# Side-chain changes in a nanobody against a Tox-REase-2 domain

The site on this Tox-REase-2 domain-containing protein from Thiotrichaceae posed a problem of mixed chemistry. Its largely helical surface set aliphatic and aromatic side chains among long, charged ones, so a binder had to cover nonpolar surface without stranding polar groups away from water or a partner.

Target sequence: MVVIIHAWLKTHTYMKKTVTEWASQFERRGTPSHSPNYQYQIKFAGTQEILVQGGGEKIWADGIRVKDGFLLECKFIIKADRSPFIEGSQIPDFIREKIVNRVADEFFRYAAVINDPNTPINALEVIINESSAAPFFQKLLRRYRIPGRVVVL

Starting nanobody (VHH): QVQLVESGGGLVQAGGSLRLACIASGRTLSIPTMAWFRQAPGKEREFVAAISLIEGTTYYGESVKGRFTISRDNAKNTVYLQMNRLKPEDTAVYFCAAAKKYLSEVGKAELYDFWGQGTQVTVSS

A model of the two together, with the target as the first chain:
Amino acid sequence: MVVIIHAWLKTHTYMKKTVTEWASQFERRGTPSHSPNYQYQIKFAGTQEILVQGGGEKIWADGIRVKDGFLLECKFIIKADRSPFIEGSQIPDFIREKIVNRVADEFFRYAAVINDPNTPINALEVIINESSAAPFFQKLLRRYRIPGRVVVL
Amino acid sequence: QVQLVESGGGLVQAGGSLRLACIASGRTLSIPTMAWFRQAPGKEREFVAAISLIEGTTYYGESVKGRFTISRDNAKNTVYLQMNRLKPEDTAVYFCAAAKKYLSEVGKAELYDFWGQGTQVTVSS
């Protein structure tokens, strides 16, 4: 309930103009196109990443959706049985550890940016291609108290 | 910084049960892994159990598997160790530990950044 009210108020009063102006201050970089994960990101989050800042943190977001004030984060899973985001998968322990720590740090930083009352961002949308990974990202959103959702596309 | 405070230790007869609690305070979102270790006199510190605070996965040392259960309070910075069917060999000081990182090798004490003062568990025969 509180998350829905928070996003609604920010979205309907100031977001379209304020998000565009807010975002214009940040560095952008072209999203690479040479791998399946970047091609997935281009398809759903756009061709540029943006270095957003807030709450004392900064992070390269995969995209930004101005109309509702969402930051976009894509996670492409090549093989479900070897994904660090899927319980019981066959991935070397040290690789799982490295990737999970990187993603946890990303979500900590997204939390800082999105929950900063001075940013016009309402939520994080986590875009994944494999439904069996959704519980992992839902738990991350909950742990870091990020307004947002996981979508499977 | 994170502080860890254990509670729930004491004296119990063999076959009995105890429940330990570890309350974390401070920058608790910076600790994705919490664990219990124990140390008996003259022995090295032994891994007991761990839990990932990201996905909830639990891990157990072979000597306690099936008898001990690690859990967490859903909204909280508290981790519990339910100890059932206690044996004299379980007598030790039990320490709560937390790591700044998600760990896949949860049984290595050197990977934990924060430690409680420990709570004594004594199991009499």

All structures, and the effect of every change, came from computation rather than measurement. Residues were numbered sequentially along each chain, not by an antibody scheme.

In the starting model, the binder's CDR1 formed backbone hydrogen bonds with target R143, CDR2 met target F136, K139 and L140, and CDR3 lay along the target stretch from D93 to N101. Each variant was compared with its parent, the best design up to that point.

## 1. T28V

T28V, in CDR1, was predicted to improve binding. Valine replaced the threonine hydroxyl with a methyl group and kept the backbone hydrogen bond to target R143. The differences lay elsewhere: binder L29 gave up its own backbone bond to that arginine and settled against target F108, while binder L53 came to rest on target R143. The benefit may therefore have come from a repositioning of the loops. This variant became the parent.

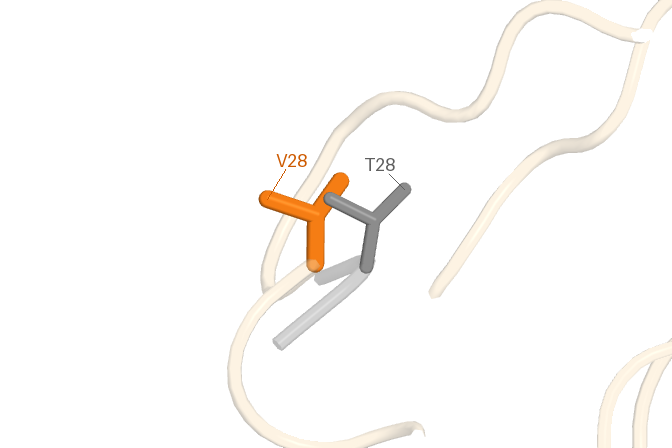
Close-up of T28V, with the old side chain gray and the new one orange; target residues, blue in close-ups, were too distant to be drawn here. Dashes in these pictures mark polar contacts in a single prediction; the discussion ignores those that don't recur across predictions.

## 2. I54S

The CDR2 change I54S ranked far worse than the parent. Isoleucine had rested against target L140, whereas the serine variant could not be placed reliably on the target. A small, polar side chain was probably a poor substitute against this nonpolar patch, and I54 was retained.

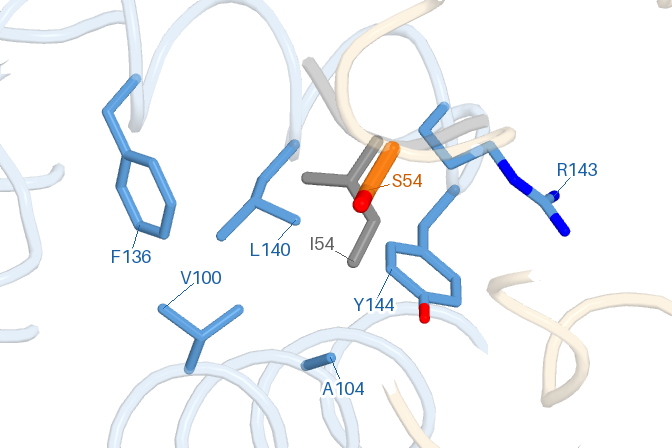
I54S, shown with target V100, A104, F136, L140, R143 and Y144.

## 3. E55P

The calculation strongly disfavored E55P, also in CDR2. The parent's glutamate had made a backbone hydrogen bond to target K139, and with proline no dependable binding geometry emerged. Proline lacks an amide hydrogen and restricts the backbone, either of which could have disrupted this part of the loop. The change was dropped.

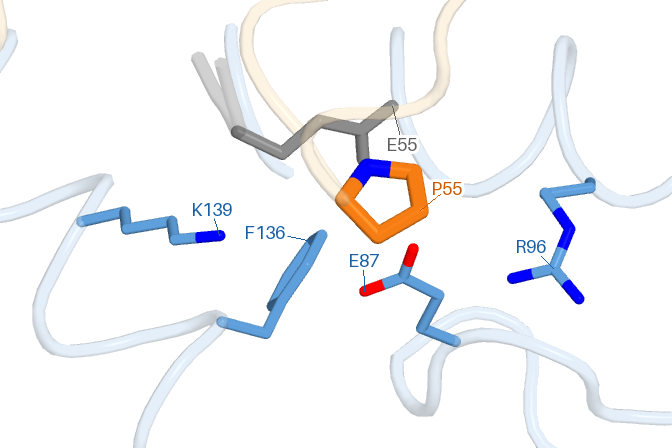
E55P, shown with target E87, R96, F136 and K139.

## 4. Y102F

Y102F, which removed a hydroxyl from CDR3, was predicted to impair binding. Like tyrosine, phenylalanine lay against target E97 and V100 and made a backbone hydrogen bond to target N101. The contacts thus offered no explanation for the decline. Tyrosine stayed.

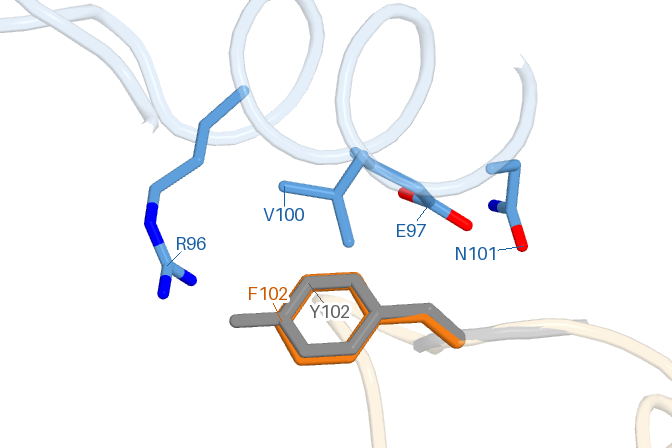
Y102F beside target R96, E97, V100 and N101.

## 5. S104D

With S104D in CDR3, the design ranked far worse. Serine had fitted against target D93 and E97, hydrogen bonding to the latter through both backbone and side chain. The aspartate variant yielded no trustworthy model of the complex. Charge repulsion was a likely cause, since a carboxylate had replaced a hydrogen-bond donor beside two acidic residues. The parent was kept.

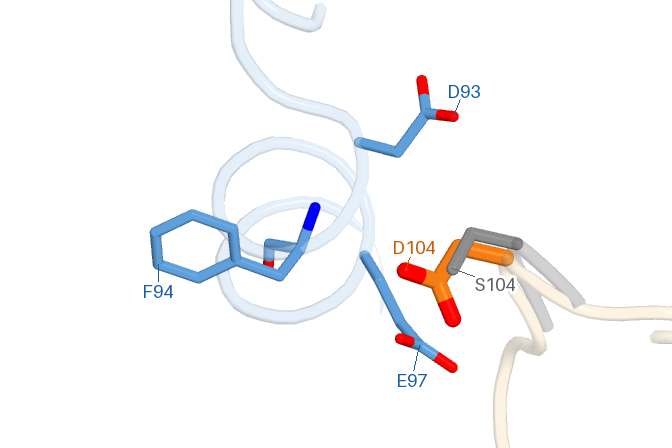
The S104D variant laid onto the parent's pose, with target D93, F94 and E97.

## 6. L53R

L53R, in CDR2, was predicted to impair binding severely. Leucine had leaned on target R143, and after the change the binder's position was uncertain. An arginine offers nonpolar surface along its methylene chain, which leucine can cover, but a second arginine may have brought like charges too close or simply fitted poorly. The change was not adopted.

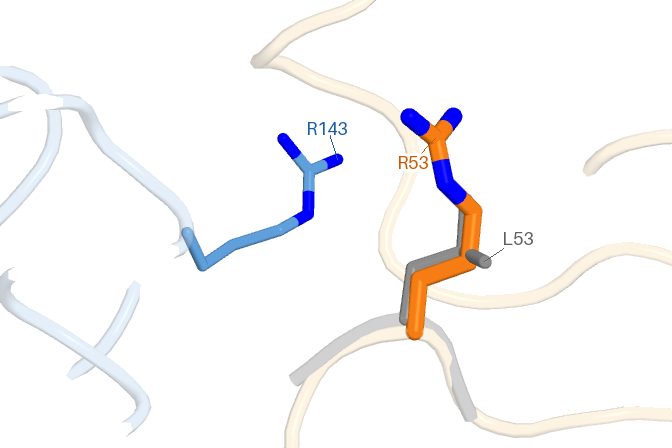
L53R next to target R143.

## 7. P32N

The calculation favored P32N in CDR1. Proline had made no persistent contact with the target, whereas asparagine formed a hydrogen bond to target Y144. Binder L29 also gained packing against target R145. An amide can donate or accept a hydrogen bond and so suits a tyrosine partner, although release of the proline's backbone constraint may have contributed too. The parent now carried T28V+P32N.

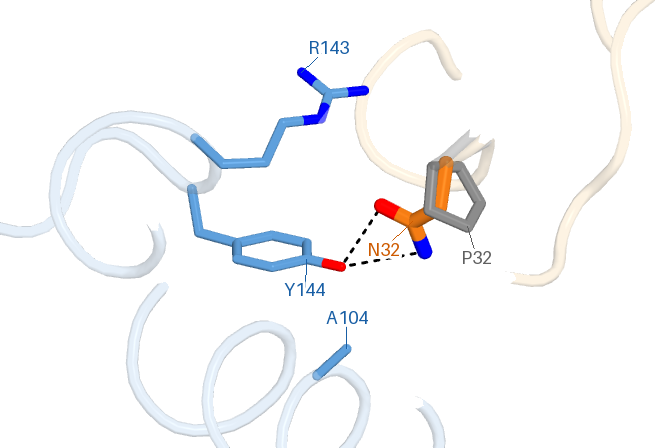
P32N, shown with target A104, R143 and Y144.

## 8. E105R

The charge reversal E105R, in CDR3, left the ranking essentially unchanged. Neither glutamate nor arginine engaged the target consistently. Although acidic target E97 lay nearby, no lasting salt bridge formed, which suggested that nearness to an opposite charge was not enough. E105 was retained.

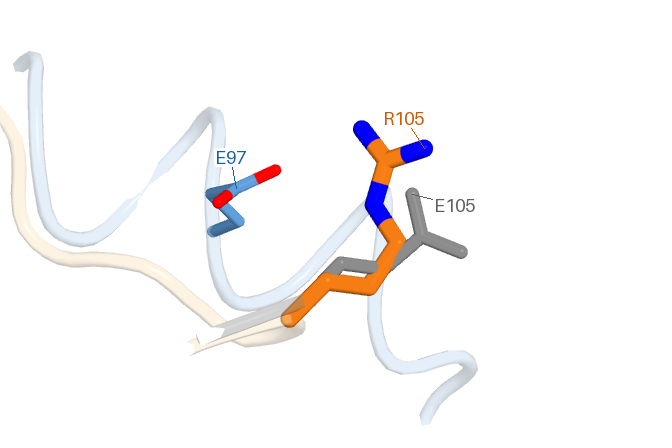
E105R, shown with target E97.

## 9. Y102A

Y102A ranked about level with the parent. Removing the ring from this CDR3 position cost the packing against target E97 and V100, and binder S104 lost touch with target D93, but the backbone hydrogen bond to target N101 survived. The ring thus seemed dispensable in this parent. The contacts did not explain why alanine was tolerated when phenylalanine, tried in an earlier parent, was not. The change was not carried forward.

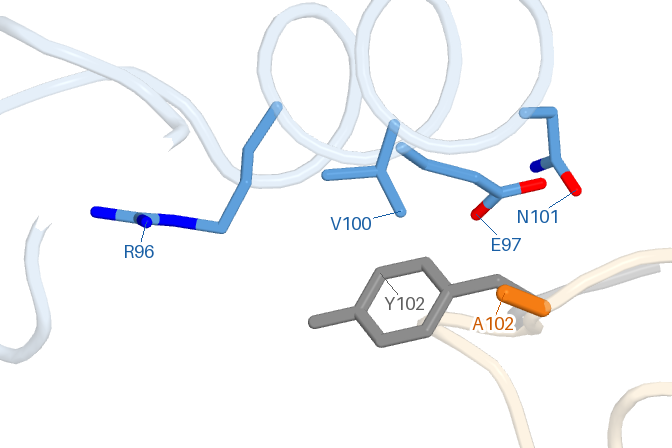
Y102A beside target R96, E97, V100 and N101.

## 10. S30A

The calculation was indifferent to S30A in CDR1. Serine and alanine each only grazed target F108, so the hydroxyl apparently contributed little, and its removal created no substantial new packing. The parent stood.

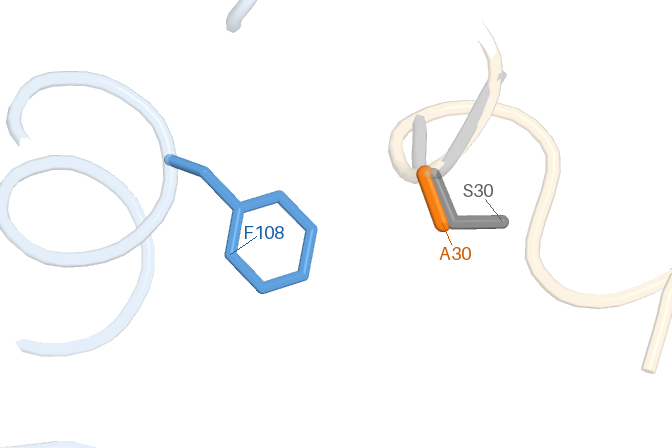
S30A near target F108.

## 11. L53A

Shortening a CDR2 side chain through L53A was disfavored by the calculation. Alanine still touched target R143, but target R145 lost both its packing with binder L29 and its backbone hydrogen bond with N74 of the binder's framework. Leucine's bulk may have helped to seat the neighboring loops, and it was kept.

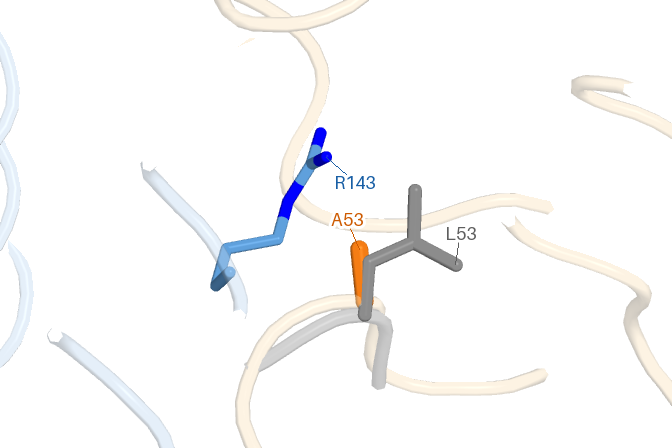
L53A next to target R143.

## 12. L29M

L29M, in CDR1, made no appreciable difference to predicted binding. Methionine covered target F108 and R145 as leucine had done. This spot appeared to accept either a branched or an unbranched nonpolar chain of similar size. Leucine remained in the parent.

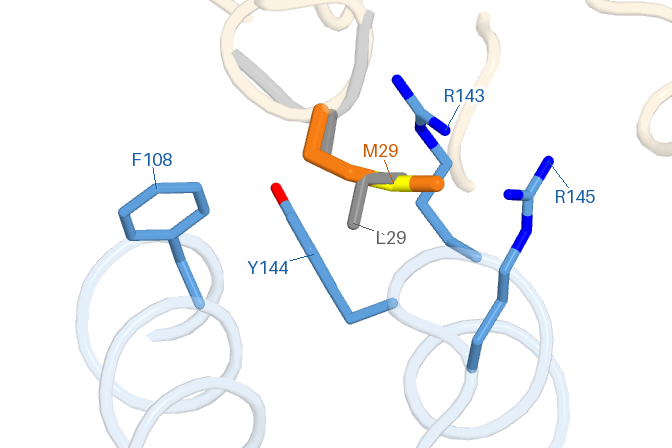
L29M, shown with target F108, R143, Y144 and R145.

## 13. I54Y

I54Y was heavily disfavored by the calculation. Isoleucine had contacted target L140, while tyrosine also reached target F136 and K139 and hydrogen bonded to the F136 backbone. Elsewhere, binder R27 formed a salt bridge with target E57, and binder S30 closed in on target F108.

Against these gains, binder E55 lost its packing with target F136 and its backbone bond to target K139, and binder Y102 no longer rested on target E97. The large ring may have displaced its CDR2 neighbor and shifted the binder, trading established contacts for less useful ones. The change was discarded.

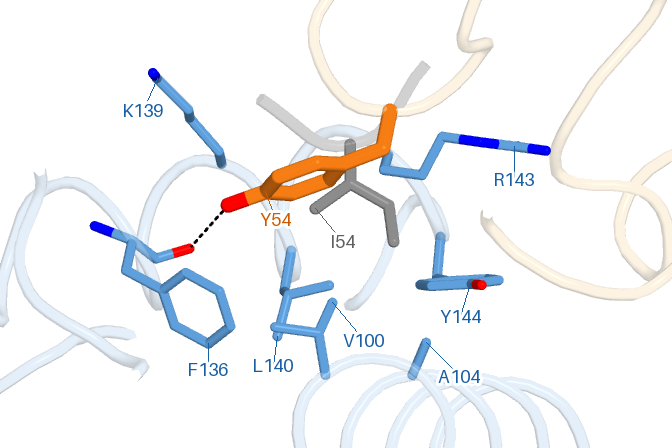
I54Y among target V100, A104, F136, K139, L140, R143 and Y144.

## 14. I54M

At the same position, I54M ranked worse than the parent. Methionine kept the contact with target L140 and extended to target V100 and F136, so lost packing could not account for the result. Taken with serine and tyrosine, it suggested a preference for isoleucine's compact, branched, nonpolar shape. Isoleucine stayed.

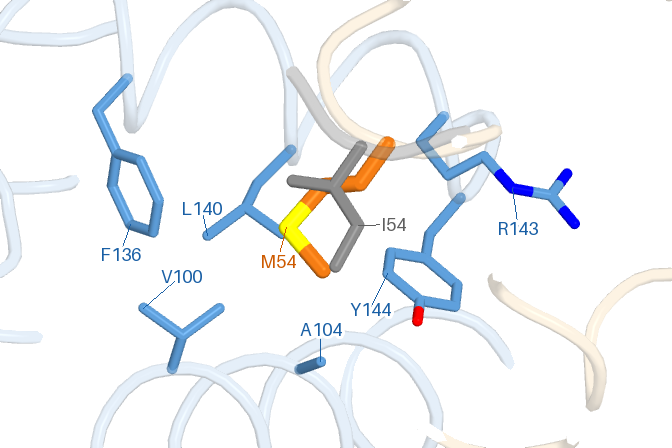
I54M among target V100, A104, F136, L140, R143 and Y144.

## 15. L53F

L53F was predicted to impair binding greatly. Phenylalanine still lay against target R143, but the surrounding contacts rearranged. Binder L29 and N32 gained hydrogen bonds to that arginine, the former through the backbone, and binder I54 reached target V100. Meanwhile, binder V28 lost its backbone bond to target R143, and target R145 lost both its packing with binder L29 and its hydrogen bond with binder N77.

As with alanine, a change of size at this position coincided with lost contacts to target R145, which suggested that leucine provided a suitable spacing. The parent was kept.

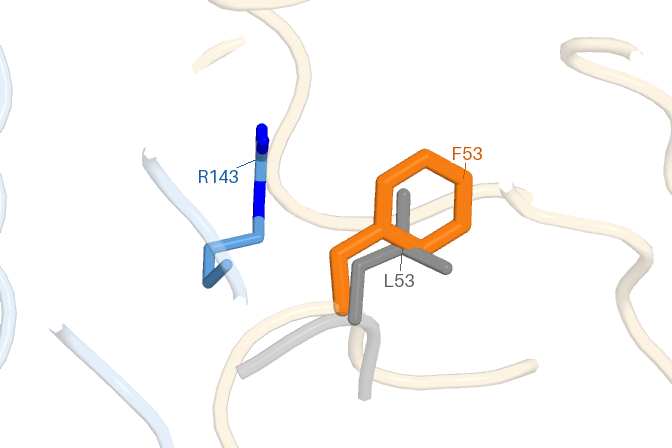
L53F next to target R143.

## The final design and what the predictions favored

The best design was T28V+P32N. It ranked far better than the starting nanobody, and its interface was predicted with confidence.

Final nanobody: QVQLVESGGGLVQAGGSLRLACIASGRVLSINTMAWFRQAPGKEREFVAAISLIEGTTYYGESVKGRFTISRDNAKNTVYLQMNRLKPEDTAVYFCAAAKKYLSEVGKAELYDFWGQGTQVTVSS

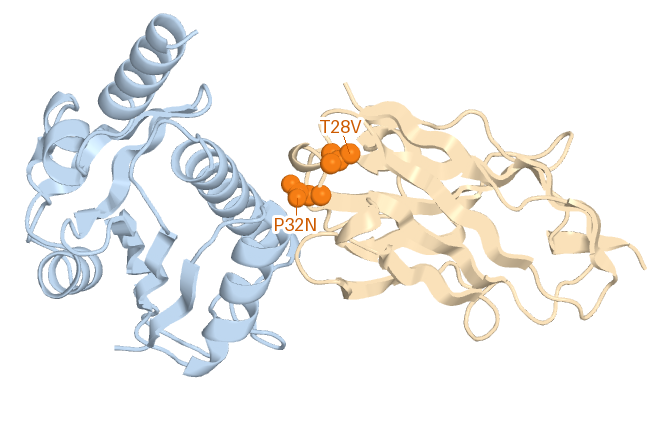
The whole final complex, with the target pale blue, the binder pale orange and the side chains that differ from the start as orange spheres.

Around target R143, Y144 and R145, the predictions favored hydrogen bonds flanked by aliphatic packing. Binder V28 and I31 made backbone bonds to target R143, the amide of binder N32 paired with target Y144, and the binder's framework residues N74 and N77 bonded to target R145. Valine was preferred to threonine at binder position 28, and asparagine to proline at 32, while either leucine or methionine at 29 served to cover target F108.

In CDR2, the calculation favored medium-sized, branched, nonpolar side chains: leucine at 53 against target R143, and isoleucine at 54 against target L140. Beside them, binder E55 supplied a backbone bond to target K139. In CDR3, it favored a small, neutral hydrogen-bond donor at 104, facing acidic target D93 and E97. Binder position 102 made its backbone bond to target N101 with every side chain tried, yet tolerated alanine and not phenylalanine in place of tyrosine. The changes tried at binder positions 30 and 105 mattered little.

The predictions argued against shrinking, enlarging or reshaping binder residues 53 and 54, against proline at 55, and against bringing a like charge up to target R143 or to the target's D93 and E97.